# Fitting a nanobody to ribosomal protein L22

How can a binder cover greasy side chains when charged ones sit right beside them? Burying nonpolar surface is generally favorable, but taking water away from a charge is costly unless a partner replaces it. The target, 50S ribosomal protein L22 from a Thermodesulfobacteriota bacterium, poses this problem at a mostly helical site that mixes leucine, valine and alanine with arginine and glutamate.

The target sequence, possibly one domain of the protein, is: MAKKNDKPYLLMKAVGALEKHRNLNEKEAFRIATVALQAVGLLRPRTQKLTRWGKILQRRMKISRAKRKRK

The starting binder, a 119-residue nanobody, is: QVQLAETGGGLVQPGGARTLSCAASESISGFYLMGWYRQAPGKPRELVAEITGEDRIKYGDSLKGRFTISRDNAANTVNLQMNNLAPEDTALYYCNAERYRGGGFYSYWGQGTQVTVSS

A model of the two together, with the target as the first chain:
Amino acid sequence: MAKKNDKPYLLMKAVGALEKHRNLNEKEAFRIATVALQAVGLLRPRTQKLTRWGKILQRRMKISRAKRKRK
Amino acid sequence: QVQLAETGGGLVQPGGARTLSCAASESISGFYLMGWYRQAPGKPRELVAEITGEDRIKYGDSLKGRFTISRDNAANTVNLQMNNLAPEDTALYYCNAERYRGGGFYSYWGQGTQVTVSS
């Protein structure tokens, strides 16, 4: 219940995309998506905490999602 | 467009060694995963080695510690050191890279380099 809600929205979206890309189980998808976001500077190294750029991107993604739902 | 170029293939005697190198057209620091795969005629492509951005390494089951993958950030390459080569290592070896970009995941492949182990 609470564990998935403890993860950043950006990470949860990346996990979903990775599962479609590589057909991975959930545990593997979380591990690899975390490393992938760290590699491009969206998560802090060795954590699942967003960087400044990660927070900016996540905010933009949430705004875009809200616009699509209203239309 | 990301391009991967493999080098280092060729003919080698059993027991010999060879280093394969994969050069990327973009910085390798942007790929969360790079690796080597191989395919012998009539067989499926199989994992040889992969390395993540945090240096987590995975090797294919049949290699018995004979192969070592590494990054060389100065050369912008991912290298595969192969030791004690045997005829069953004869295959076309492919470089692979994967990246997260624009909300999606992307996989890139080189054209492959042939390694032939013969007596």

Every structure and outcome here comes from computer prediction, and none from an assay. Residues are numbered sequentially along each chain, without an antibody numbering scheme. Each trial makes substitutions in the binder and is compared with the baseline, the best design up to that point.

## Trial 1

What does Y32Q do in CDR1? It is predicted to weaken binding greatly. The binder's Y32 rests against target I32, V35 and A36, while the glutamine variant cannot be placed reliably. A flexible polar amide is probably a poor replacement for a ring on this nonpolar surface.

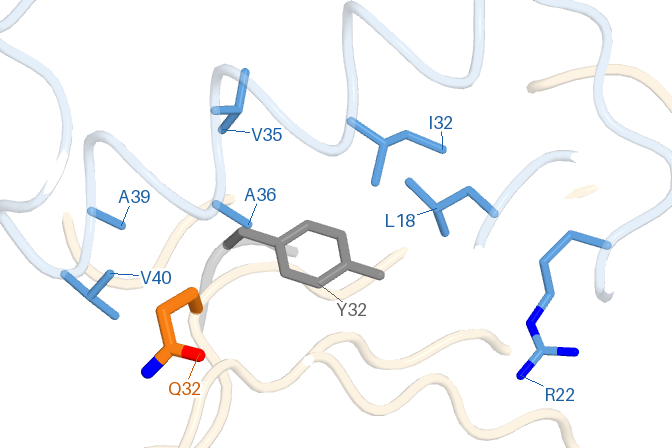
Y32Q is shown near target I32, V35 and A36, with the old side chain gray, the new one orange and target residues blue. Dashes in these pictures mark polar contacts in a single prediction; the discussion ignores those that don't recur across predictions.

## Trial 2

How does Y32G + E98I fare? The pair comes out behind in the prediction. Glycine removes the ring that covers target I32, V35 and A36, and isoleucine removes the CDR3 charge that forms a salt bridge with target R22. The resulting pose is uncertain, and either substitution could be responsible.

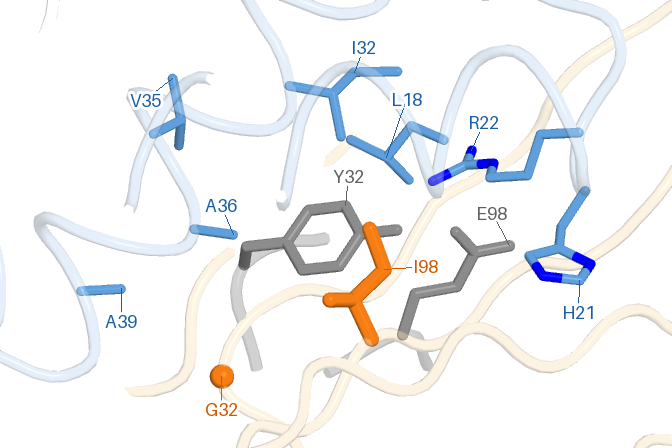
Y32G + E98I is shown with target H21, R22, I32, V35 and A36.

## Trial 3

What follows from Y100S in CDR3? The result is a large predicted loss. The binder's Y100 lies against target A14, L37 and L42, and with serine no dependable pose emerges. Serine keeps a hydroxyl but is presumably too short and polar to cover these residues.

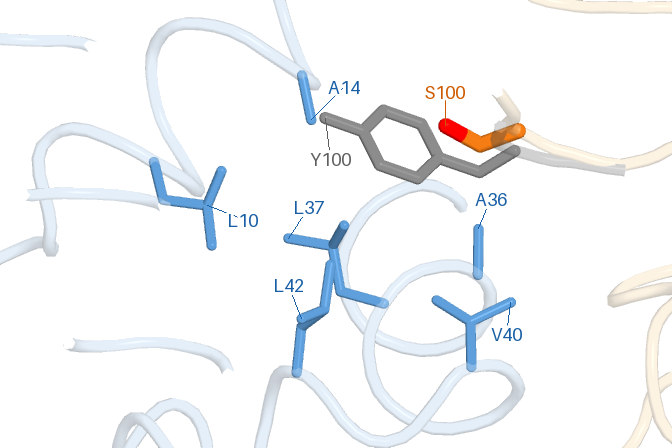
Y100S, with the variant laid onto the earlier design's pose, is shown near target A14, L37 and L42.

## Trial 4

And what about Y100F? Predicted binding is weaker, though by less than with serine. Phenylalanine keeps a ring that could meet target A14, L37 and L42, yet its placement is uncertain. The missing hydroxyl may matter, but the tyrosine shows no hydrogen bond to the target that would explain why.

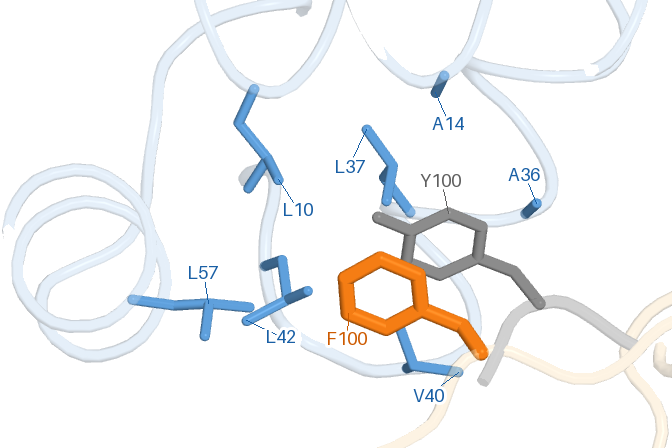
Y100F is shown with target A14, L37 and L42.

## Trial 5

How does Y32W compare with the baseline? It is computed to be strongly unfavorable. The tyrosine's fit against target I32, V35 and A36 gives way to an unresolved binding mode. Together with the glutamine and glycine variants, this suggests that the position needs a particular size and shape, which a larger ring does not supply.

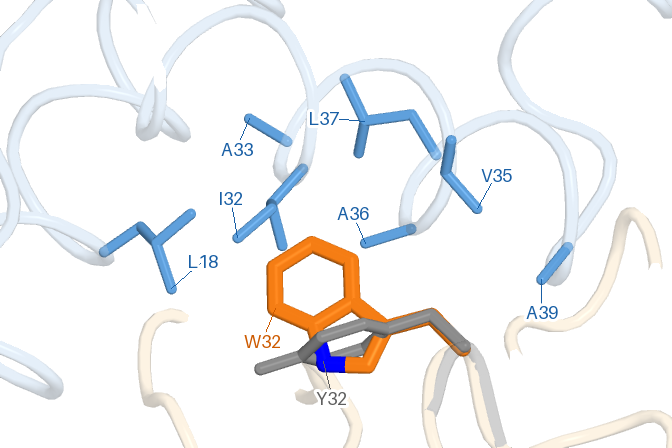
Y32W, with the variant laid onto the earlier design's pose, is shown near target I32, V35 and A36.

## Trial 6

What is the effect of Y100L? It is predicted to weaken binding. Leucine is chemically suited to target A14, L37 and L42, but it is shorter than tyrosine and yields no trustworthy pose. Leucine and phenylalanine both cost less than serine, so nonpolar bulk seems to supply part of what tyrosine offers.

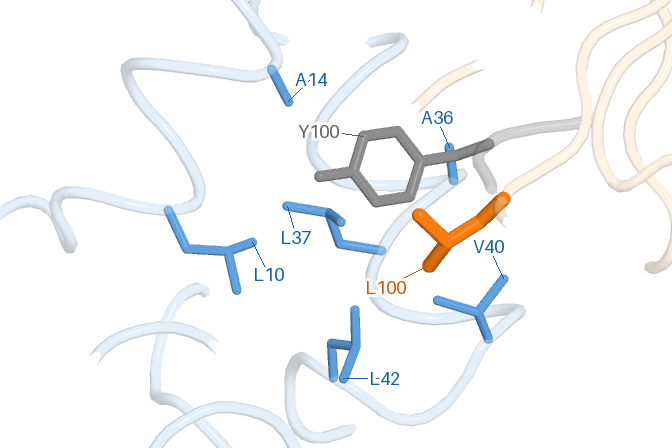
Y100L is shown with target A14, L37 and L42.

## Trial 7

Where does F105D, in CDR3, leave the design? It falls far behind in the prediction. The binder's F105 nestles among target A14, A17, L18, H21, A33 and A36, and its backbone hydrogen-bonds to H21. The aspartate variant has no settled position, plausibly because it trades a broad ring for a charge in mostly nonpolar surroundings.

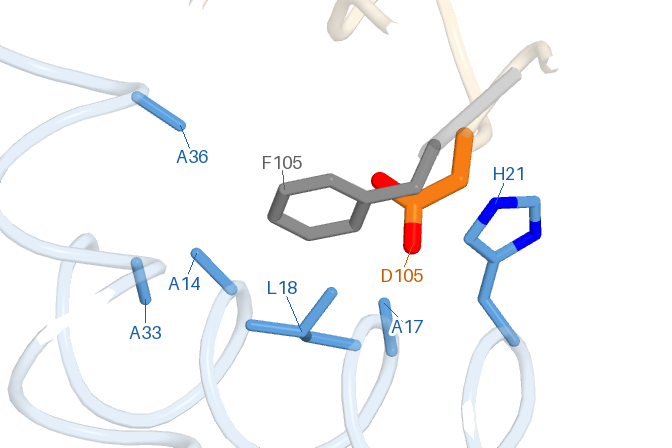
F105D, with the variant laid onto the earlier design's pose, is shown near target A14, A17, L18 and H21.

## Trial 8

What happens with Y106L, the next position in CDR3? It brings a large predicted gain and becomes the baseline. The tyrosine only grazes target H21, the leucine makes no lasting contact, and binder Y32 loses touch with target V35. These contacts do not explain the gain, though an effect on the loop's shape is possible.

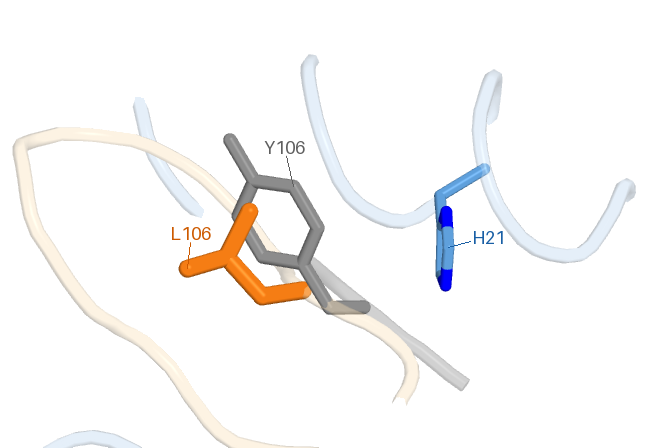
Y106L is shown with target H21.

## Trial 9

What does E98A do to the baseline carrying Y106L? Predicted binding is much weaker. The binder's E98 forms a salt bridge with target R22 and both touches and hydrogen-bonds to target H21. Alanine can form neither polar interaction, and the pose becomes unreliable. Tested alone here, the glutamate looks like an anchor for CDR3.

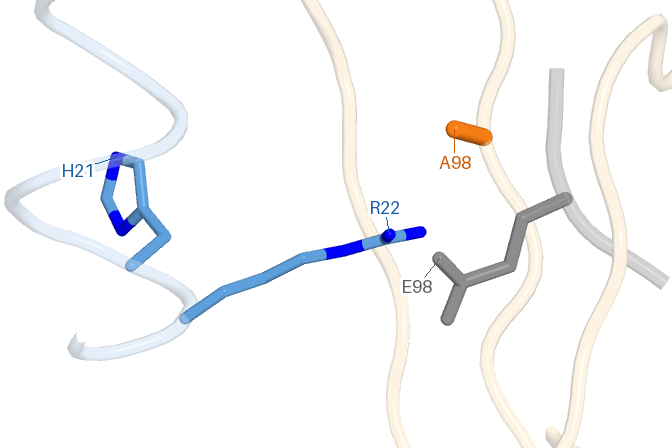
E98A is shown with target H21 and R22.

## Trial 10

How does the charge reversal R101D in CDR3 turn out? It is computed to be unfavorable. Neither arginine nor aspartate holds a contact with the target, so the interface offers no direct explanation. Although the target is rich in lysine and arginine, adding negative charge does not automatically help.

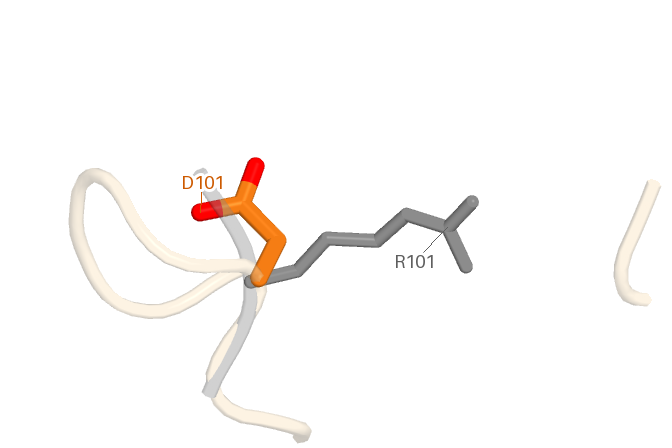
R101D is shown with no target residue close enough to be drawn.

## Trial 11

What comes of G103D, also in CDR3? It produces a large predicted loss. The glycine has no regular target contact, yet with aspartate the complex can no longer be modelled with confidence. Glycine allows backbone angles that other residues resist, so the loop may depend on that freedom.

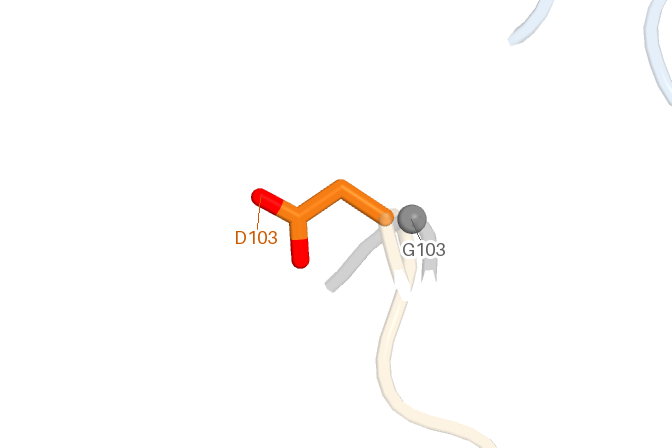
G103D is shown with no target residue close enough to be drawn.

## Trial 12

What does T52Y + R56M do in CDR2? The pair is predicted to strengthen binding, and both substitutions join Y106L in the baseline. The binder's T52 makes no consistent contact, whereas Y52 reaches target R22, L24 and I32. Binder R56 sits against the like charge of target R31, whereas neutral M56 lies along target E28 and I32.

Salt bridges also appear from binder D55 to target R31 and from binder K58 to target E28. Binder E54 loses contact with target V35, and binder F105 with target A36. Added packing and relief of repulsion are both plausible causes, but the trial cannot divide the credit.

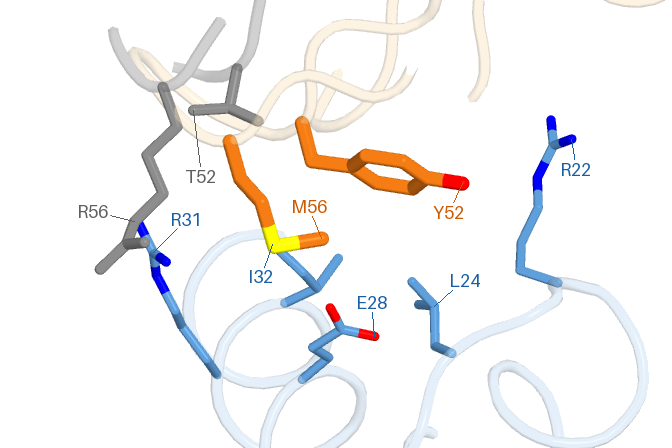
T52Y + R56M is shown with target R22, L24, E28, R31 and I32.

## Trial 13

How does N96W + E98N fare in CDR3? It comes out far behind in the prediction. Binder W96 presses against target R22, which the asparagine only brushes, but N98 keeps neither the salt bridge to R22 nor the hydrogen bond to target H21.

Elsewhere, binder Y32, L33 and K58 pick up target V35, I32 and L24 respectively, while binder Y32 and F105 lose target L18 and A17. Losing the glutamate is a likely cause, given E98A, although the tryptophan may contribute.

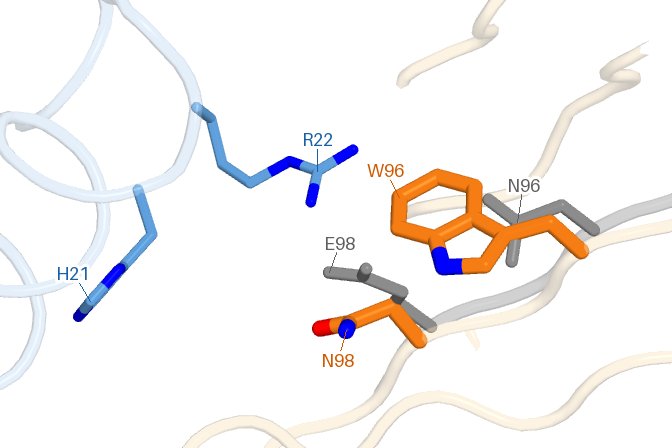
N96W + E98N is shown with target H21 and R22.

## Trial 14

What is the result of Y100P + G103N? The combination is computed to be highly unfavorable, and the pose shifts. The binder's Y100 covers target L10, L37 and L42 in this baseline, but proline retains only L42. Binder N103 meets target R60 and S64, where glycine merely skims target L57 and M61.

Binder Y32 moves from target L18 and I32 to V40, and the bridge from binder D55 to target R31 breaks. Binder M56 and K58 gain target V35 and L24. Both substitutions restrict the backbone, so either could distort CDR3.

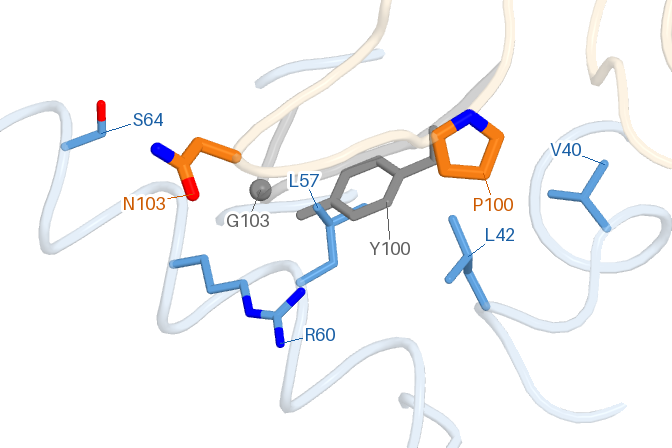
Y100P + G103N, with the old binder laid onto the new pose, is shown near target L42, R60 and S64.

## Trial 15

What does E50G do in CDR2? It is predicted to weaken binding sharply. The binder's E50 forms a salt bridge with target R22, and the glycine variant has no well-defined pose. E98 alone apparently cannot satisfy this arginine, though glycine may also loosen the binder's backbone.

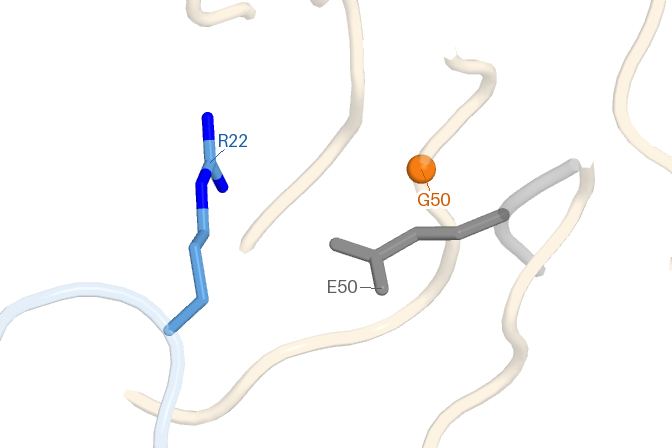
E50G is shown with target R22.

## Trial 16

How does G30R perform in CDR1? It gives a predicted gain and is carried into the baseline. Glycine and arginine alike touch target A39 and V40 only lightly, so the contacts leave the gain unexplained. Replacing glycine might steady the loop.

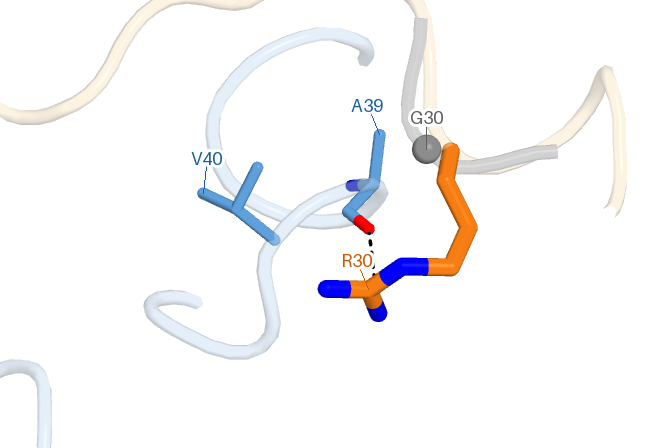
G30R is shown with target A39 and V40.

## Trial 17

What happens with R30W + Y52S? Predicted binding is far weaker. Binder W30, like the arginine, only skirts target A39 and V40. Binder Y52 hydrogen-bonds to target R22 and lies against R22, L24 and I32, and serine keeps none of this.

The salt bridges from binder D55 and K58 disappear, as does the contact of binder M56 with target E28. Binder Y32 gains target V35, and binder Y100 gains target V40 and L42. The disruption around CDR2 points toward Y52S, but neither substitution is tested alone.

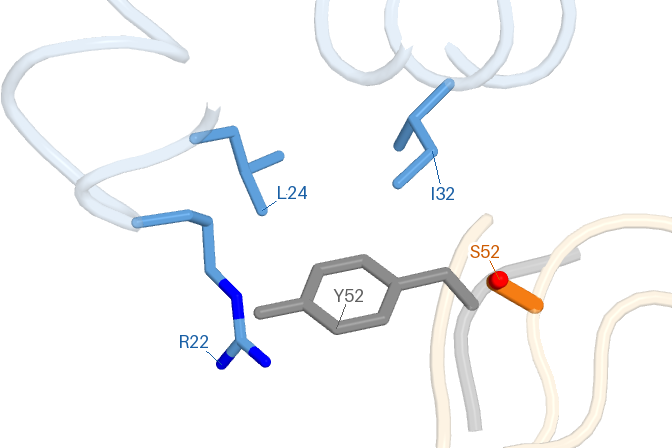
Y52S is shown with target R22, L24 and I32.

## The resulting design

The best design comes from trial 16 and carries G30R + T52Y + R56M + Y106L. It comes out far ahead of the start in the prediction, with a confidently modelled interface.

Its sequence is: QVQLAETGGGLVQPGGARTLSCAASESISRFYLMGWYRQAPGKPRELVAEIYGEDMIKYGDSLKGRFTISRDNAANTVNLQMNNLAPEDTALYYCNAERYRGGGFLSYWGQGTQVTVSS

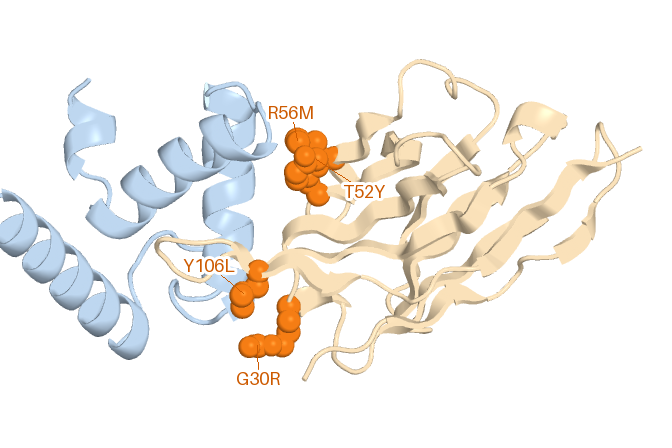
The final complex is shown with the target pale blue, the binder pale orange and side chains that differ from the start as orange spheres.

## What this target wants

The predictions favor three aromatic binder residues on the nonpolar surface: Y32 against target L18, I32 and A36, Y100 against target A14 and L37, and F105 against target A17, L18 and H21. Fit appears specific, since even other aromatics fall behind at binder positions 32 and 100.

They also favor partners for the target's charges. Binder E50 and E98 both pair with target R22, while binder D55 and K58 pair with target R31 and E28. Binder Y52 and M56, favored as a pair, add a hydrogen bond to target R22 and nonpolar cover around target I32. Binder L106 and R30 are preferred for reasons the contacts do not reveal.

In the binder, the predictions argue against small or polar replacements for the three rings, removing either anchoring glutamate, and placing aspartate at 101 or 103. Replacing G103, or putting a positive charge at 56 beside target R31, also looks unpromising.